User: The target is small ribosomal subunit protein eS4 from Candidatus Woesearchaeota archaeon.

Target sequence: MVKNHLKRIAAPKTWLIGRKESKFITRPMPGPHALKHAIALSVALREVLKVAKSAKEAKKIIQHKDVFVDKRKRTDVKYPVGIMDIVEFPQLEEQYRILLDRKGRLIAVKADIKEAGTKLARIESKTKTDGGKTQLNLFDGRNITVDKDTYKTGDTIQLSLPDQKILNHFKFEKGALLLLVGGKHSGMIATIEDISQKKIVIKAAKDQKLETLKNHVFVVGKDKPALESIKKLA

Starting minibinder sequence: DEEMRRLRRLIMRIMRILEEVRREGEEDPDSYNEYFEQMVLKRLIEVLERAIEESEGDTSWYRRQLRRYRRMLRRLERRMRQ

The two are predicted to dock like this:
């Protein structure tokens, strides 16, 4: 039997944080987020929520102070955390949504307790399943099967947590409200002005118009953000 | 009423967590997490303020605790700036 030689895949550069002697990146475990869009839970506590200064302190919080991600307790320091996730400290009734700042860095925005039971998820692809049902494959790696395929790739659904029921559907269309999640203007809130085959024209605050790629946008509402934590990004 | 009972239970729980965090730091100074203590203190103050706002009765106990924890938070934040 021939042994396979696997080269270690380098972590995405967008995750390189901290001093040189603390440049170790805790690799997230396989999970709902793709590697390039997620960080380990211990890194989120240190670098995004800033409630621990070391990996040792973050591990103690995760293992002893009850940390929930998307309404489920997580005890693995490598659990993946990414955009739209809810990180909770239930003993304190404190909850944060993971979003982006204008520099494209992950940030934590305080959310109220009513909002912490839901998240938005962009539909990345669809798969037919047995029995004529459709599987929606979502931005965060979740899969949801629906009986009636009224959904399109690029649309956003609002889910309950942890049970994953579809609460709302926001279509990718002119007038939709966006969070930019890729490209030069990551973290910006904008509105779809016009749609072409590969690109869209968006309108930001102060009537600034920009062109971007369809995969760089995340529909977050129609006339207003679906979530108050997203409204705070302005 | 039910909201006030919930707020009282939450205040007591957060106070116990604060005591635990401080005790852990006293027993093992290398494990002291001032950032987590700051988070716990800020939350406790917020819940006490909510309890004062929601109460229709005597708030003197809540106000005494609020003054105590505000003072504690100010001292902690001064230490953290050094």
């Amino acid at each position: 039997m021939v042994k396979n030689h696997l080269k270690r895949i380098a972590a995405p550069k967008t995750w390189l944080i901290g001093r040189k002697e603390s440049k170790f990146i805790t690799r997230p475990m396989p999970g709902p987020h793709a590697l390039k869009h997620a960080i380990a839970l211990s890194v989120a506590l240190r670098e995004v929520l800033k409630v621990a200064k070391s990996a040792k302190e973050a591990k103690k919080i995760i293992q002893h102070k009850d940390v929930f991600v998307d309404k489920r307790k997580r005890t693995d320091v490598k659990y993946p955390v990414g955009i739209m996730d809810i990180v909770e400290f239930p003993q304190l009734e404190e909850q944060y949504r993971i979003l982006l700042d204008r520099k494209g860095r992950l940030i934590a925005v305080k959310a109220d307790i009513k909002e912490a039971g839901t998240k938005l998820a962009r539909i990345e692809s669809k798969t037919k399943t047995d029995g004529g049902k459709t599987q929606l494959n979502l931005f965060d790696g979740r899969n949801i099967t629906v009986d009636k395929d009224t959904y399109k790739t690029g649309d956003t659904i609002q889910l309950s947590l942890p049970d994953q029921k579809i609460l709302n559907h926001f279509k990718f269309e002119k007038g939709a409200l966006l969070l930019l999640v890729g490209g030069k203007h990551s973290g910006m809130i904008a509105t779809i002005e016009d749609i072409s085959q590969k690109k869209i024209v968006i309108k930001a605050a102060k009537d600034q118009k920009l062109e971007t790629l369809k995969n760089h946008v995340f529909v977050v509402g129609k006339d207003k953000p679906a979530l108050e934590s997203i409204k705070k990004l302005a | 009423d039910e909201e006030m009972r919930r707020l009282r239970r939450l205040i007591m729980r957060i106070m116990r967590i604060l005591e635990e965090v401080r005790r852990e730091g006293e027993e093992d100074p290398d494990s002291y997490n001032e950032y987590f203590e700051q988070m716990v203190l800020k939350r406790l103050i917020e819940v006490l303020e909510r309890a004062i706002e929601e109460s229709e009765g005597d708030t003197s106990w809540y106000r005494r605790q609020l003054r105590r924890y505000r003072r504690m938070l100010r001292r902690l934040e001064r230490r953290m700036r050094q």

All structures here are modeled, so every effect on binding is a prediction rather than a measurement.

What does the binder substitution I14L do?

Expert: I14, in the binder's first helix, rests against target L92. The substitution is predicted to diminish binding, so the starting design remains the baseline. Leucine still touches L92, and the contacts alone do not explain the loss.

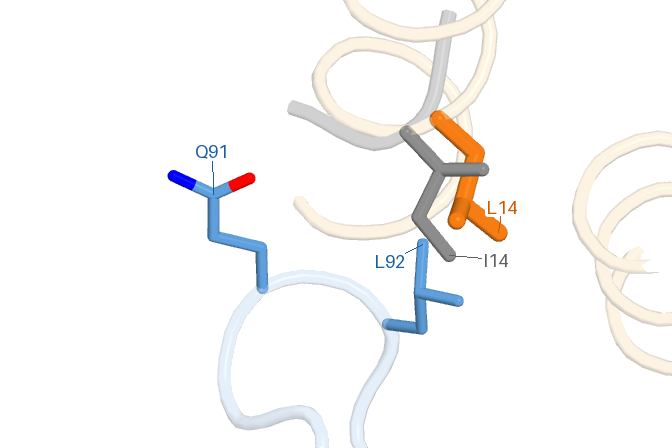
Binder substitution I14L is shown with the old side chain in gray, the new one in orange, and target Q91 and L92 in blue. Throughout, dashed lines are the polar contacts of just the one model drawn; some don't hold up in repeat predictions, and the text doesn't count them.

User: What about M39F, in the second helix?

Expert: Binder M39 sits among target V51, F89, L92, E94 and Y96. Phenylalanine is predicted to boost binding, and M39F joins the baseline. It has the same neighbors, so its larger, more rigid side chain probably fills this mostly hydrophobic pocket better.

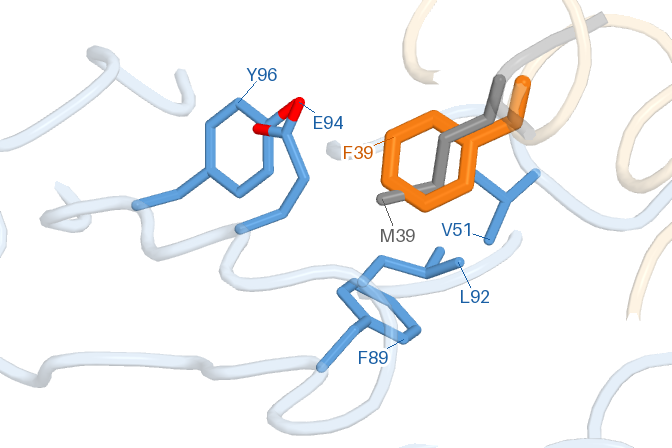
M39F is shown among target V51, F89, L92, E94 and Y96.

User: How does R43E fare?

Expert: Binder R43, one turn further along, hydrogen bonds to the backbone of target L92 and E93 and forms a salt bridge with E94, though it lies near the positive K110. The variant is predicted to diminish binding sharply, so R43 stays. Glutamate pairs with target K110 and hydrogen bonds to Y96, but gives up the backbone bonds and puts negative charge against E94, which likely outweighs those gains. Binder E20 also loses its salt bridge to target K65.

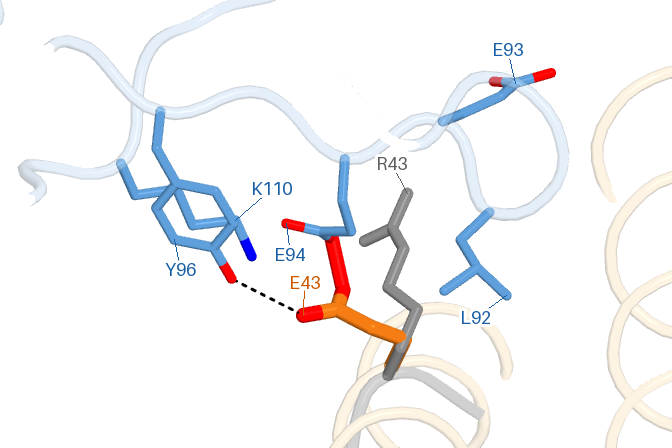
R43E is shown with target L92, E93, E94, Y96 and K110.

User: And F39N?

Expert: Binder F39 occupies the target pocket of V51, F89, L92, E94 and Y96. Predicted binding diminishes with asparagine, and F39 is kept. N39 touches V51 and hydrogen bonds to E94 but leaves the rest of the pocket, while binder R43 loses its salt bridge to E94. A small polar group seems a poor replacement for hydrophobic bulk.

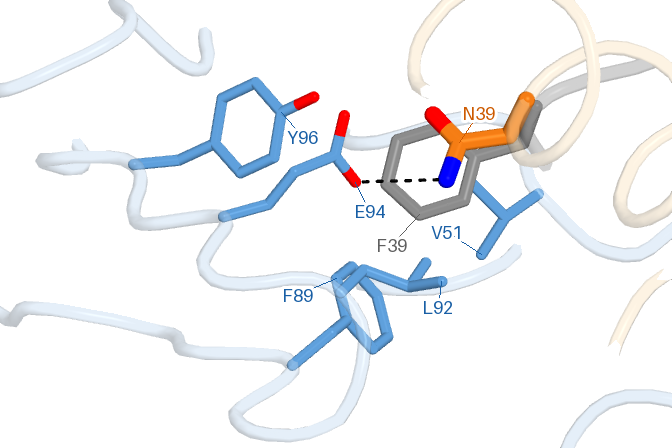
F39N is shown among target V51, F89, L92, E94 and Y96.

User: What happens with R22H?

Expert: R22, in the binder's first helix, has no lasting contact with the target. Binding is predicted to stay about level, and the baseline is unchanged. Histidine finds no partner either, which probably explains the indifference.

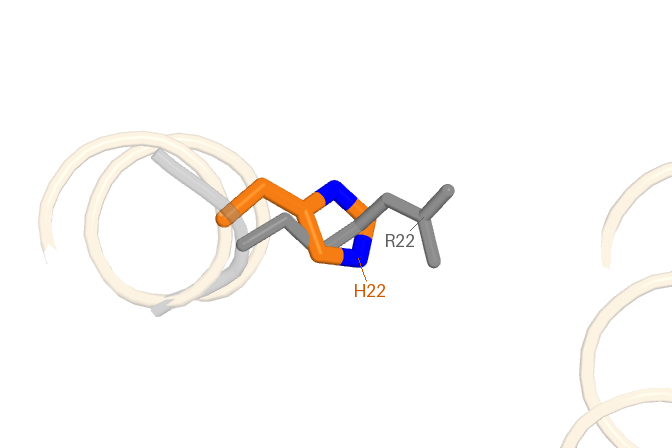
R22H is shown with no target residue close enough to draw.

User: What does L10F+R43M do?

Expert: L10, in the binder's first helix, lies against target E93, while R43 holds target L92, E93 and E94. The pair is predicted to diminish binding greatly and is dropped. The variant cannot be placed reliably on the target, so its contacts are unknown. Methionine lacks arginine's charge and hydrogen bond donors, a plausible cause, but L10F may contribute.

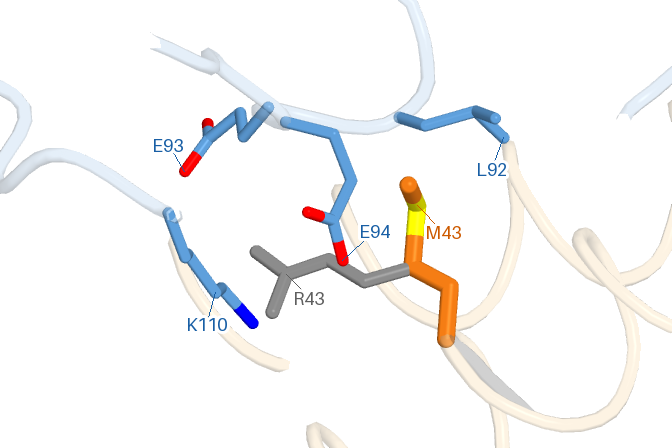
R43M is overlaid on the earlier design's pose beside target L92, E93, E94 and K110.

User: How about F39M+E46D?

Expert: Binder F39 fills the pocket around target F89 and Y96, and E46, on the same helix, pairs with target K110 near the negative E94. Together the substitutions are predicted to diminish binding, so neither is kept. Methionine retains the pocket contacts, while the shorter aspartate no longer holds on to the target. Undoing M39F could account for the loss, leaving the cost of E46D uncertain.

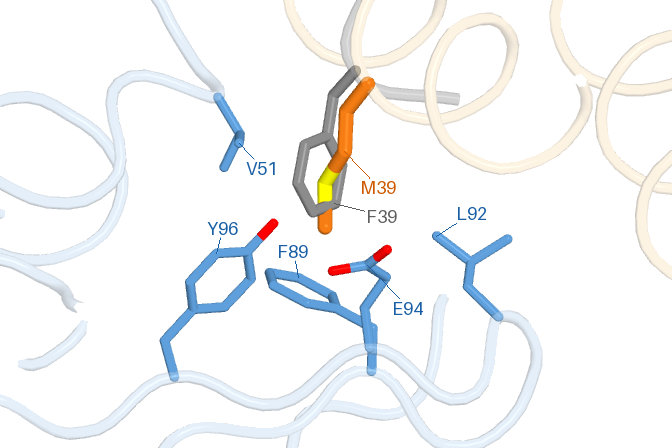
F39M is shown among target V51, F89, L92, E94 and Y96.

User: What comes of E20D+R43F?

Expert: E20, in the binder's first helix, forms a salt bridge with target K65, and R43 bonds to target E94 and the neighboring backbone. Predicted binding is greatly diminished, and the baseline stands. No dependable bound arrangement emerges. Phenylalanine cannot supply arginine's polar bonds and aspartate may fall short of K65, but their effects cannot be separated.

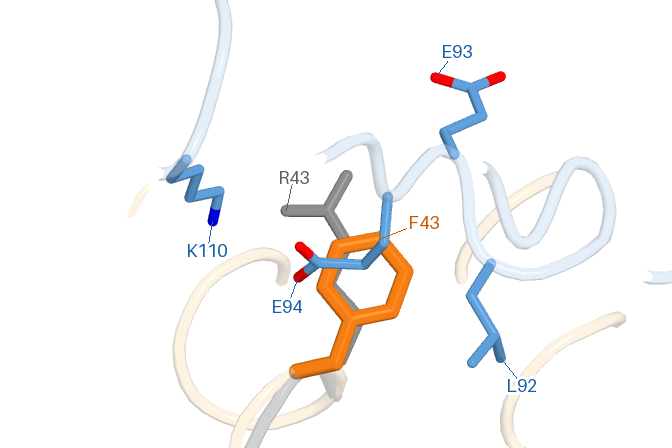
R43F is overlaid on the earlier design's pose beside target L92, E93, E94 and K110.

User: And R13Y+F39P?

Expert: In the baseline, R13 on the binder's first helix hydrogen bonds to the backbone of target Q91 and pairs with E93, while F39 fills the hydrophobic pocket. This variant is predicted to diminish binding severely and is set aside. Its position on the target is uncertain. Proline probably distorts the second helix and leaves the pocket underfilled, although losing R13 could matter too.

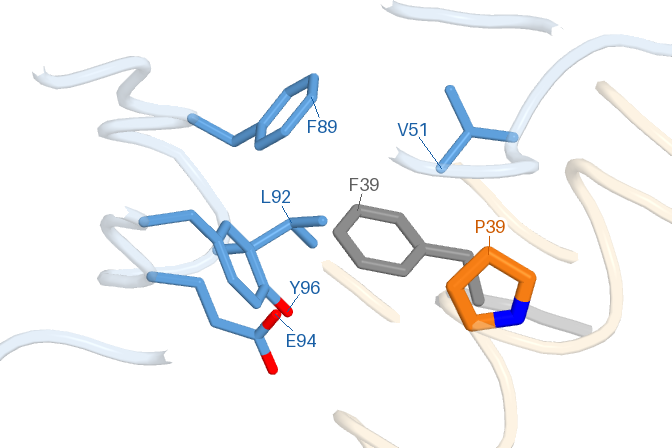
F39P is shown with target V51, F89, L92, E94 and Y96.

User: What does S31N change?

Expert: S31, in the loop between the binder's first two helices, only grazes target K60. Predicted binding is essentially unchanged, so S31 remains. Asparagine adds a hydrogen bond to K60, which may do little more than replace bonds to water.

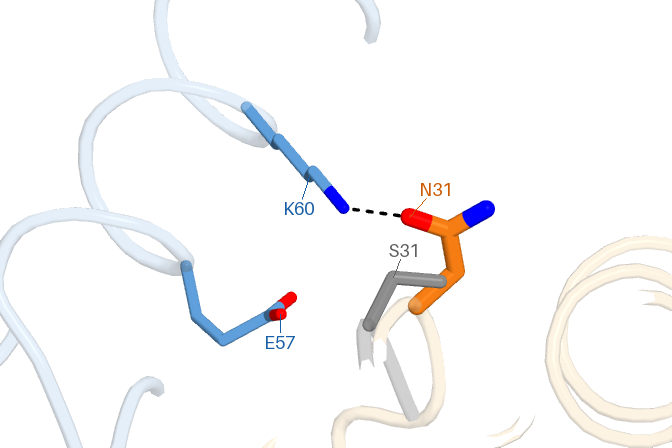
S31N is shown near target E57 and K60.

User: What about S31D+N33S?

Expert: Binder S31 brushes target K60, and N33, in the same loop, hydrogen bonds to the backbone of target V51 and rests on E57. The pair is predicted to boost binding, and both substitutions join M39F in the baseline.

D31 forms salt bridges with target K56 and K60, while S33 touches target K53 and hydrogen bonds to E57. Binder D28 and D30 now engage target K56, binder E24 switches from target K65 to K60, and binder R13 loses its salt bridge to target E93. Added negative charge plausibly suits this lysine-rich target helix, but neither substitution appears alone, so neither can take the credit.

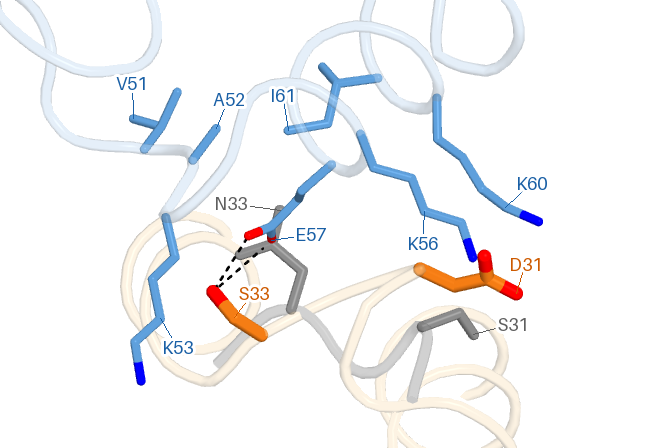
S31D+N33S is shown with target residues including V51, K53, K56, E57 and K60.

User: How does S33L compare?

Expert: Binder S33 touches target K53 and hydrogen bonds to E57. Binding is predicted to hold steady with leucine, so the baseline keeps serine. L33 lies against target E57, K60 and I61. Binder D28 and D30 let go of target K56, D30 gains a backbone hydrogen bond to K60, and binder E24 and R13 return to target K65 and E93, respectively. The loop apparently trades one set of contacts for another of similar worth.

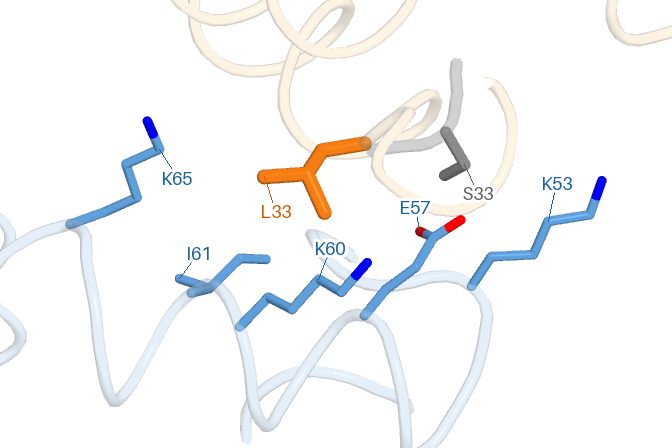
S33L is shown with target K53, E57, K60, I61 and K65.

User: What is the effect of I17T+F36L?

Expert: I17, on the binder's first helix, contacts target Q91 and L92. F36, on the second, leans on target I61 and K65 and shares a backbone hydrogen bond with V51. The combination is predicted to diminish binding and is not carried forward. T17 loses Q91 and L36 loses K65, though their other contacts persist. Several nearby contacts shift, with binder D28 and D30 releasing target K56. Reduced hydrophobic packing is a likely cause, at either position or both.

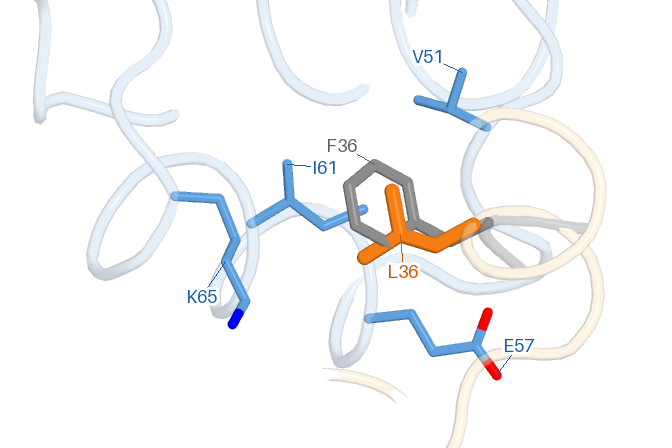
F36L is shown with target V51, E57, I61 and K65.

User: And R70Q?

Expert: R70, in the binder's third helix, makes no persistent target contact. No appreciable change in binding is predicted, and R70 stays. Glutamine does not engage the target either, consistent with a position outside the interface.

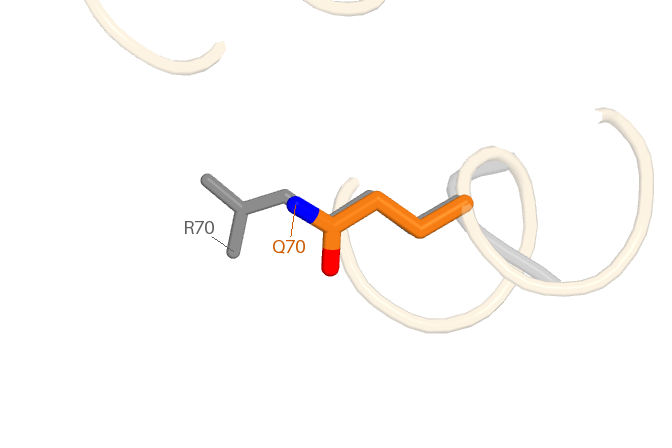
R70Q is shown with no target residue near enough to draw.

User: What happens with E20K?

Expert: Binder E20 forms a salt bridge with target K65. Reversing its charge is predicted to diminish binding, so E20 is retained. K20 puts a positive charge beside K65, probably replacing attraction with repulsion. Binder E24 also moves from target K60 to K65, and binder D28 and D30 lose target K56.

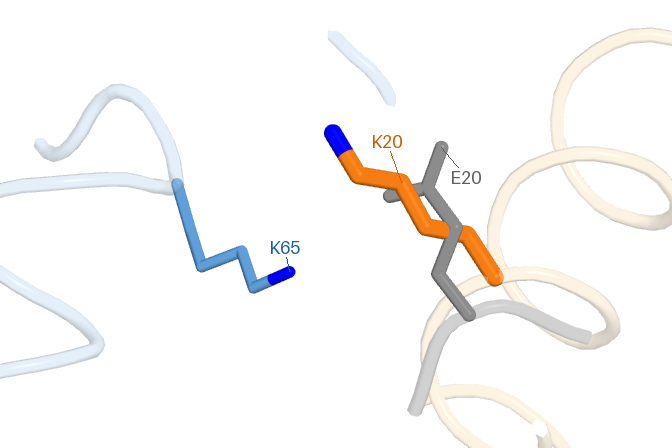
E20K is shown beside target K65.

User: How does R43Y do?

Expert: Binder R43 bonds to the backbone of target L92 and E93 and pairs with E94. Tyrosine is predicted to diminish binding steeply, leaving the baseline as it is. There is no trustworthy bound model to read contacts from. Since glutamate alone is also very costly, arginine's combination of positive charge and multiple hydrogen bond donors appears to be what this site needs.

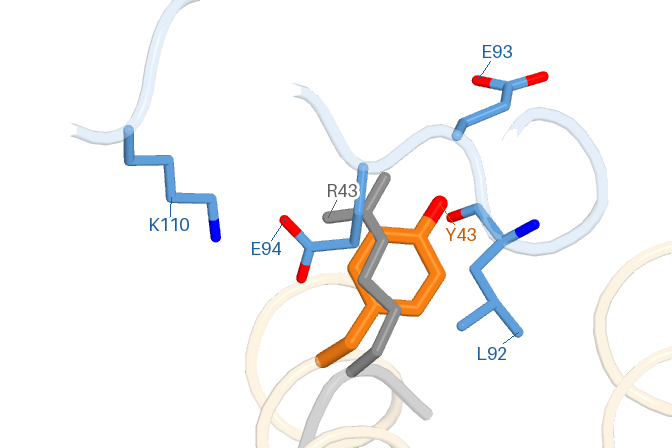
R43Y is overlaid on the earlier design's pose beside target L92, E93, E94 and K110.

User: What about V21I?

Expert: V21, in the binder's first helix, makes only glancing contact with target K65. Predicted binding remains much the same, and valine stays. Isoleucine likewise just skims K65, so its extra carbon seems to add little. Binder I17 loses contact with target L92, at no evident net cost.

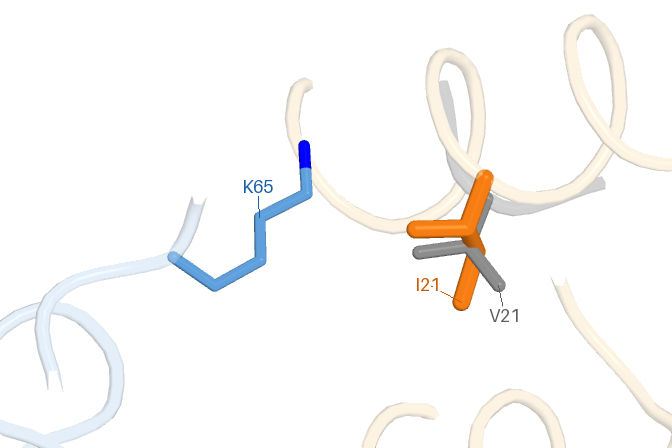
V21I is shown near target K65.

User: And R8H+R70Q?

Expert: Neither R8 in the binder's first helix nor R70 in its third has a stable target partner. The pair is predicted to leave binding about where it is and is not adopted. The new side chains also stay clear of the target, suggesting that these charges matter little to the interface.

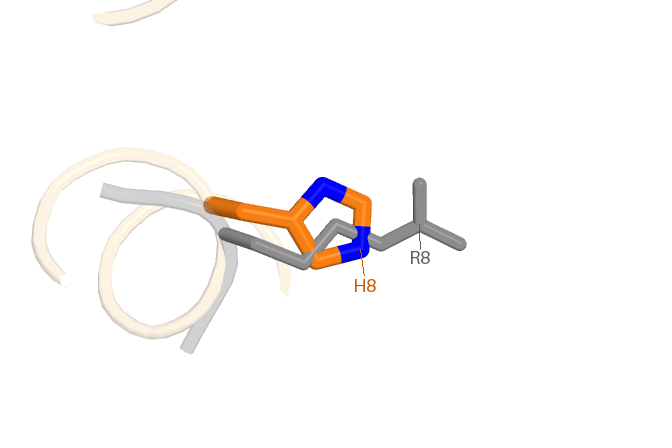
R8H is shown with no target residue close enough to draw.

User: Which design is best overall?

Expert: The baseline carrying S31D+N33S+M39F, which together are predicted to boost binding greatly over the start.

Final sequence: DEEMRRLRRLIMRIMRILEEVRREGEEDPDDYSEYFEQFVLKRLIEVLERAIEESEGDTSWYRRQLRRYRRMLRRLERRMRQ

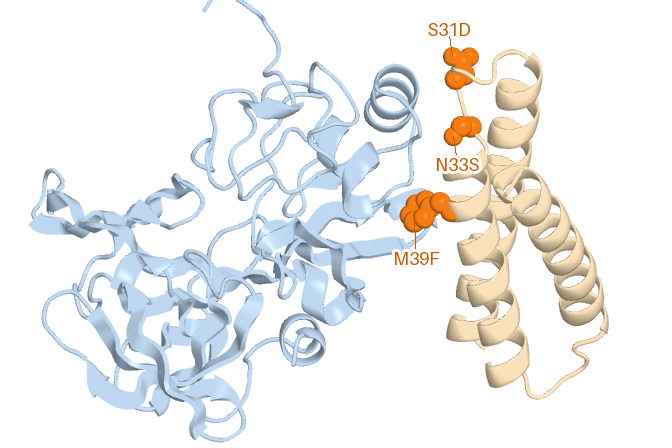
The whole final complex is shown with the target in pale blue, the binder in pale orange, and side chains that differ from the start as orange spheres.

User: What does this target want from a binder?

Expert: The predictions favor a hydrophobic center flanked by matched charges. Binder position 39 suits a large nonpolar side chain in the pocket of target V51, F89, L92 and Y96, with phenylalanine preferred to methionine or asparagine. Beside it, they strongly favor arginine at 43, bonded to target E94 and the backbone of L92 and E93. Isoleucine is preferred to leucine at binder position 14, and I17 and F36 are worth keeping, though the evidence covers them only as a pair.

Facing target K56, K60 and K65, the predictions favor acidic binder residues, with glutamate at 20 and a loop carrying D31 together with S33, where leucine is also tolerated. Binder positions 8, 21, 22 and 70 are indifferent to the substitutions tried. The predictions argue against replacing R43, putting a small polar residue or probably proline at 39, shrinking 17 and 36 together, and placing a positive charge opposite target K65.